The target was ribosomal RNA large subunit methyltransferase H from Bacteroidota.

Target sequence: MKLRLLAIGKTSGKHYPALMDDYIARISRYNAFEYREMQVATGTKTPEAVQMEKEGQAILKHMAPQERMVLLDAGGASLDSVSFSNYVETLRETGTRQVCFVIGGPYGFSPAVRAAAAESISLSPMTFTHQMVRLIFLEQLYRAFTIINNEPYHHS

Starting minibinder: GEEEEEEERDERYLAEYARLHQPLFRAIRRFQSALSRGASEAEQERRRQELRNAVDAVKALEASQ

A model of the two together, with the target as the first chain:
Amino acid sequence: MKLRLLAIGKTSGKHYPALMDDYIARISRYNAFEYREMQVATGTKTPEAVQMEKEGQAILKHMAPQERMVLLDAGGASLDSVSFSNYVETLRETGTRQVCFVIGGPYGFSPAVRAAAAESISLSPMTFTHQMVRLIFLEQLYRAFTIINNEPYHHS
Amino acid sequence: GEEEEEEERDERYLAEYARLHQPLFRAIRRFQSALSRGASEAEQERRRQELRNAVDAVKALEASQ
């Protein structure tokens, strides 16, 4: 199984790339994993709906054939660490070849993206900064793999 | 020199940044658990406030850059 995280927009914050790289390396020891950022340029006066739609088309164009798209969205299924580990294990057990988790832009996902997604999951009902969401997801995914493999990761 | 001093300062900030995210990750898990268990509104609010505080601590460090 190949896993990807696709994030819309540039990671801000001087230290977030280094922190994210650490978790990406840890995840990569368990499973093939790729992180990618996609910038979708729009003008500052672009209506929210137009920006959302342009981002959506870029997301859909980026998906590999038969790739399972999973949205990270506040309205998605709320999973604790154990439930998320079971979800990831189920993807592997059912023979899913490619999975892309997607963090959307500031206005959320277009209807076309929502219609194409296999499911949505929620990291938390609270709003985080864009860079925080990326790091939080990477840590949660790493934690999920430690649970799946019965490895200690308990300083948190 | 100046490059080595800047590199050492960056390493100290990165370490502090990483350290502040550990309470954040824990606060997220505690809030997720409270929601999953259907904990009381009072407990949910306490966990939400803890999470808010952890987020603010990270933002405060970020702003000091």
């Amino acid at each position: 199984m190949k896993l990807r995280l696709l994030a819309i927009g540039k990671t801000s914050g001087k230290h977030y790339p280094a922190l994210m790289d650490d978790y990406i390396a840890r995840i990569s020891r368990y499973n093939a994993f790729e992180y990618r950022e996609m910038q979708v340029a729009t003008g500052t006066k672009t209506p929210e709906a137009v920006q959302m739609e342009k981002e959506g088309q870029a997301i859909l164009k980026h998906m590999a054939p038969q790739e399972r798209m999973v949205l990270l969205d506040a309205g998605g299924a709320s999973l604790d660490s154990v439930s998320f580990s079971n979800y990831v294990e189920t993807l592997r057990e059912t023979g899913t070849r490619q999975v892309c988790f997607v963090i959307g832009g500031p206005y959320g996902f277009s209807p076309a993206v929502r219609a194409a997604a296999a499911e949505s999951i929620s990291l938390s009902p609270m709003t985080f900064t864009h860079q925080m969401v990326r790091l939080i997801f990477l840590e949660q995914l790493y934690r999920a793999f430690t649970i799946i493999n019965n490895e200690p990761y308990h300083h948190s | 020199g100046e490059e080595e001093e800047e590199e050492e300062r960056d390493e100290r900030y990165l370490a502090e940044y990483a350290r502040l995210h550990q309470p954040l990750f824990r606060a997220i898990r505690r809030f997720q658990s409270a929601l999953s268990r259907g904990a009381s509104e009072a407990e949910q609010e306490r966990r939400r406030q803890e999470l808010r505080n952890a987020v603010d601590a990270v933002k405060a460090l970020e702003a000091s850059q």

The 65-residue binder met the target with two helices. Along the first, Y13, L14, Y17 and H21 covered target H15, Y16, A18 and L19, while D10 formed a salt bridge with target K14. Farther on, F25 and I28 lay against a largely nonpolar surface around target I136. The second helix rested on target M126, F128 and M132.

All structures and effects were computed, and none was measured experimentally. Each design was compared with the template, the best sequence up to that point. Edits always refer to binder residues.

## Design 1

L14A/R29Q/V58L was predicted to leave binding essentially unchanged. The smaller A14 kept target H15 but lost A18 and L19, and L58 only grazed target M132. Q29 removed a positive charge near target R143 and contacted H154 instead. Gains and losses may have canceled.

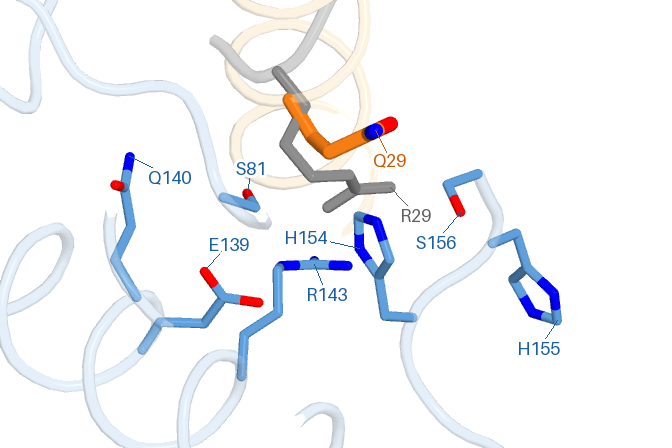
R29Q near target R143 and H154, with the old side chain in gray, the new one in orange and target residues in blue. The close-ups each come from a single predicted structure, whose polar contacts are dashed; the description keeps to bonds found in a majority of the models.

## Design 2

R29Q/L51Y was computed to be unfavorable. Q29 stayed against target R143. In the second helix, Y51 retained target M126 and F128 and added a hydrogen bond to the T127 backbone, while binder R52 lost target M126. Because R29Q had been tolerated in design 1, the bulkier, more polar tyrosine was the likelier cause.

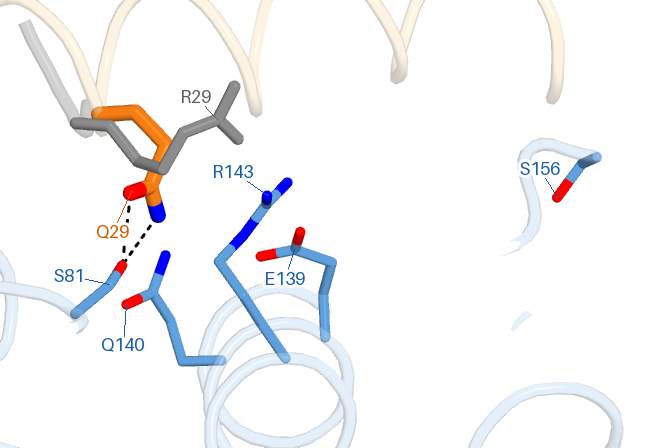
R29Q beside target E139, Q140 and R143.

## Design 3

R48L was predicted to destabilize the complex. Both arginine and leucine touched target M126, so the contacts did not explain the loss.

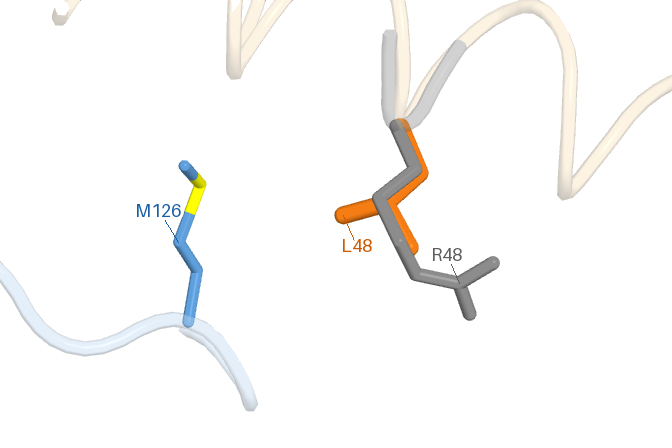
R48L next to target M126.

## Design 4

R29E was expected to have little effect on affinity. The edit removed the like-charge pairing with target R143, but E29 hydrogen-bonded to target S81 instead of forming a salt bridge. The original repulsion apparently cost little.

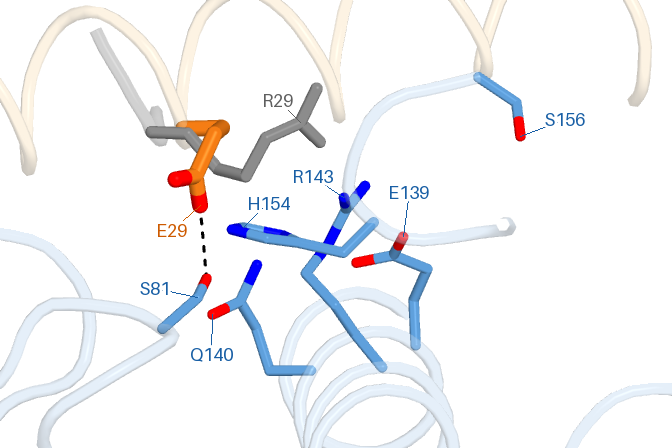
R29E with target S81 and R143.

## Design 5

R26T was computed to be neutral. Neither side chain at this first-helix position made lasting contact with the target, which probably explained the tolerance.

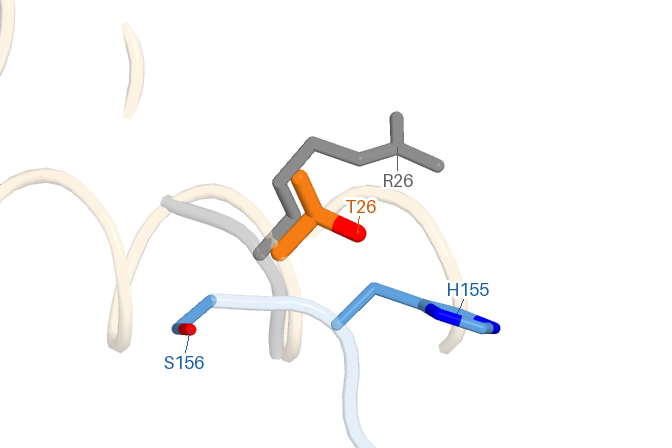
R26T near target H155 and S156.

## Design 6

E62K was predicted to impair binding. Near the end of the second helix, E62 had rested against target Y16, whereas the lysine merely brushed target S12 and Q131. Binder Y17 gained a hydrogen bond to target Y16, but R52 lost target M126. The charge reversal may have suited this edge poorly.

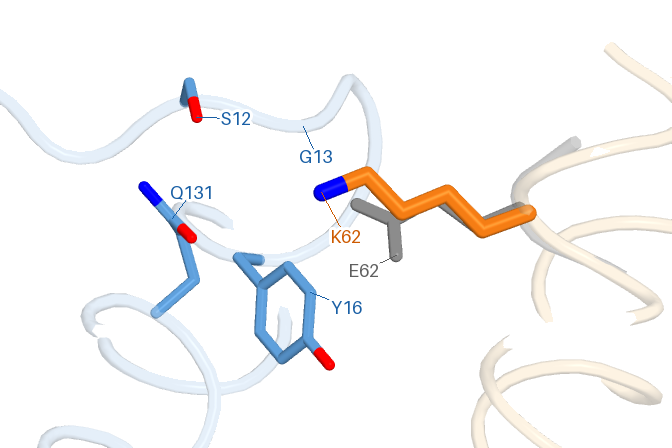
E62K among target S12, Y16 and Q131.

## Design 7

F25W/E62H was predicted to destabilize the complex severely. The binder could no longer be placed reliably, so the new contacts were unknown. F25 had nestled among target Y23, L135, I136 and E139, where tryptophan may have been too large, although E62H could also have contributed.

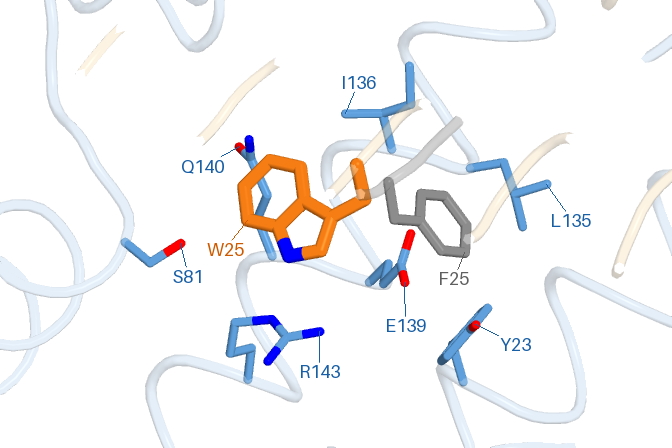
F25W with target Y23, L135, I136 and E139.

## Design 8

Y17F was expected to enhance affinity, and it entered the template. Phenylalanine kept the tyrosine's contacts with target H15, Y16 and L19. Binder A18 and H21 now also reached target L19, although H21 lost its hydrogen bond to target Y16. Removing the hydroxyl plausibly let the helix settle more closely on this aromatic and aliphatic patch.

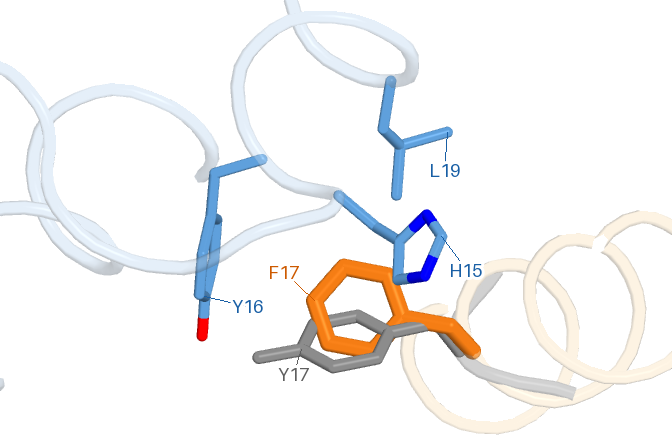
Y17F against target H15, Y16 and L19.

## Design 9

I28Y/F31Y/L51Y was computed to be strongly unfavorable. Y28 traded target F128 for L123 and Q140, with a hydrogen bond to the L123 backbone. Y31 added target M126, and Y51 added target I136. Meanwhile, binder L14 and A18 lost their respective contacts with target A18 and L19. The larger side chains may have crowded the interface and shifted the first helix, but no single edit could be blamed.

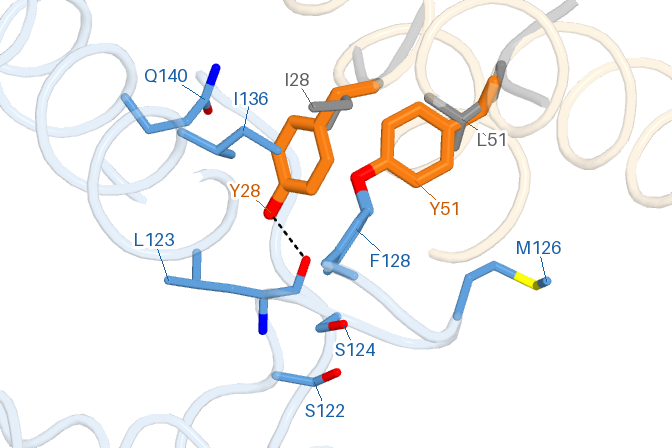
I28Y and L51Y around target L123, M126, F128 and I136.

## Design 10

E2P/Y13F/H21Y produced no appreciable change in predicted binding. Position 2 remained clear of the target, and F13 lay against target H15 as the tyrosine had. Y21 hydrogen-bonded to target Y16 and kept L135, but both it and binder A18 lost target L19, perhaps offsetting the new bond.

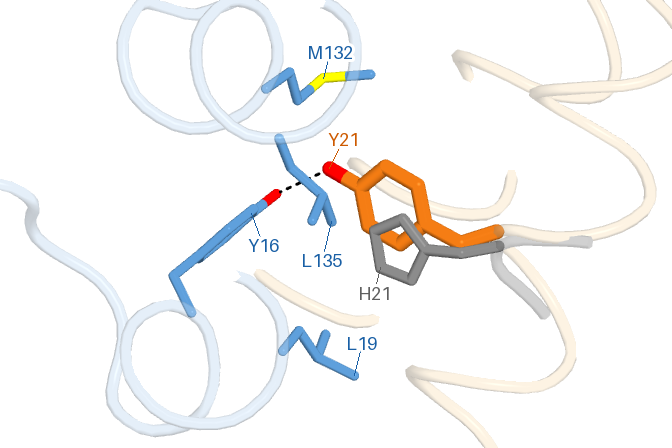
H21Y with target Y16, L19, M132 and L135.

## Design 11

Y13F/I28V was predicted to stabilize the complex, and both edits were carried forward. F13 retained target H15, and V28 retained target F128 and I136. Binder Q32 lost its hydrogen bond to the target L79 backbone, and E62 lost target Y16, so the contacts offered no clear reason for the gain. The smaller valine may have fitted more easily, but it was not tested alone.

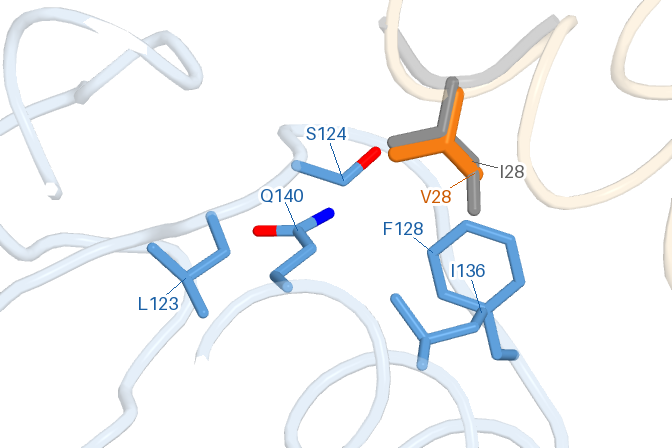
I28V beside target F128 and I136.

## Design 12

H21Y/L24V/F31V was predicted to improve binding and became the template. Y21 kept target Y16, L19 and L135, extended to M132 and hydrogen-bonded to Y16. V24 settled against target I136, which the leucine had only skimmed. V31 kept target P125 but gave up M126. Elsewhere, binder Q32 gained a hydrogen bond to target Q140, while L14, V28 and V58 lost target H15, F128 and M132, respectively. Since H21Y had brought no net gain in design 10, its value may have depended on smaller residues nearby.

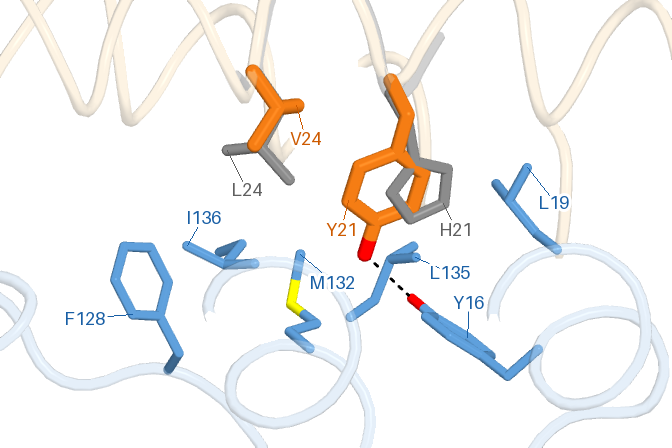
H21Y and L24V with target Y16, L19, M132, L135 and I136.

## Design 13

L35M left the expected affinity about the same. Methionine, like leucine, lay against target P125, suggesting that either nonpolar side chain could serve at this end of the first helix.

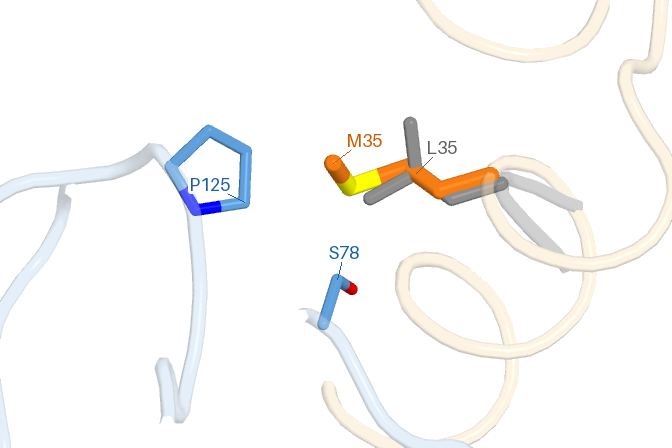
L35M near target S78 and P125.

## Design 14

Q22H/F25I was expected to reduce affinity sharply. H22 lost the glutamine's hydrogen bond to target Y23 and made only glancing contact with target H155 and S156. I25 kept target E139 but not Y23, L135 or I136. Binder Y21 and V24 also came away from target Y16 and I136, respectively. The shorter, branched isoleucine probably failed to fill the ring's space, although the two edits were not separated.

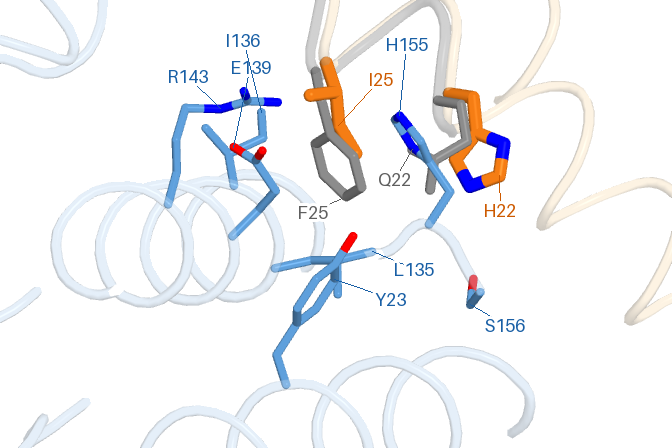
F25I and Q22H near target Y23, L135, I136, E139 and H155.

## Design 15

E5T/A18K was computed to be neither favorable nor unfavorable. Position 5 stayed outside the interface. K18 touched target L19 as alanine had, presumably through the hydrocarbon part of its side chain.

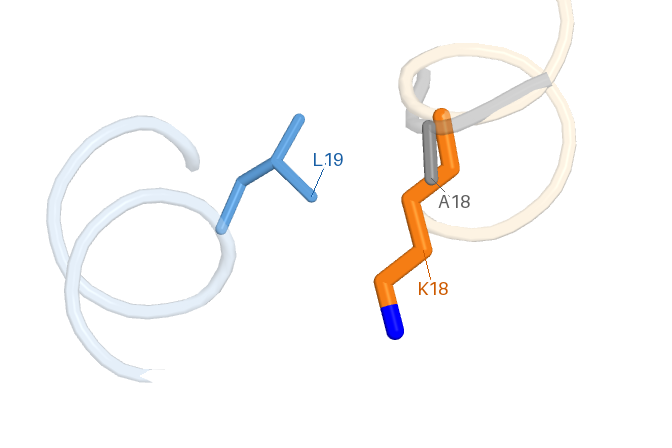
A18K next to target L19.

## Design 16

For E2P alone, predicted binding was virtually unaltered. Neither residue at the binder's N-terminal tip engaged the target. Binder Q32 lost its hydrogen bond to target Q140 without evident cost.

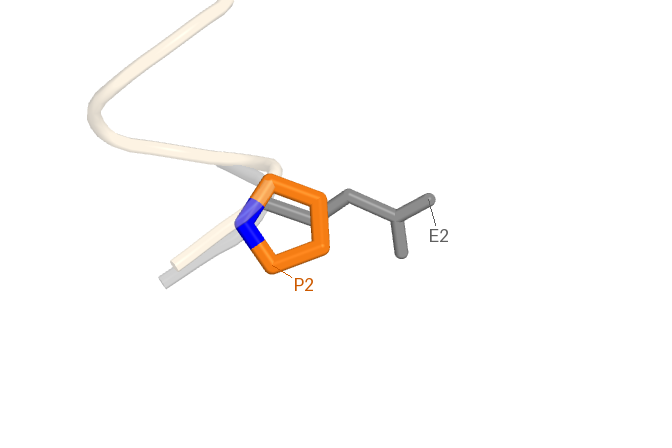
E2P, with no target residue close enough to be drawn.

## The final design

Design 12 was the best overall. It carried Y13F/Y17F/H21Y/L24V/I28V/F31V, all in the first helix, and was predicted to bind far better than the starting design, with a confidently modelled interface.

Final sequence: GEEEEEEERDERFLAEFARLYQPVFRAVRRVQSALSRGASEAEQERRRQELRNAVDAVKALEASQ

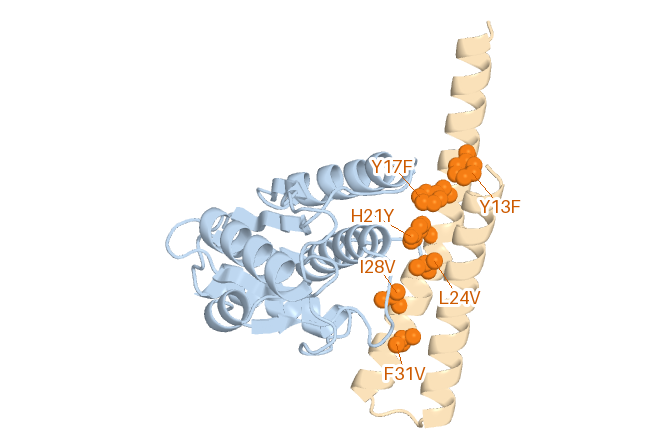
The final complex, with the target in pale blue, the binder in pale orange and side chains that differ from the start as orange spheres.

## What the predictions favored

The predictions favored aromatic binder residues along the target patch formed by H15, Y16 and L19. Phenylalanine at 17 was the only isolated edit with a predicted benefit. It was joined by F13 and by Y21, which linked target Y16 to M132 and L135. Binder F25 appeared central, spanning target Y23, L135, I136 and E139, and both designs that replaced it fared much worse.

Around target I136 and P125, the preferred combination was compact and nonpolar, with valine at binder positions 24, 28 and 31 and leucine or methionine at 35. On the second helix, R48, L51 and V55 remained over target M126, F128 and M132. Polar support came from binder D10, Q22, Q32 and S36, which met target K14, Y23, the L123 backbone and D80, respectively. Binder positions 2, 5, 18, 26 and 29 tolerated the changes tried.

The predictions argued against R48L, E62K and combinations that placed tyrosine at binder positions 28, 31 or 51. Added contacts and hydrogen bonds did not ensure better predicted binding, and a close fit without excess bulk seemed to matter more.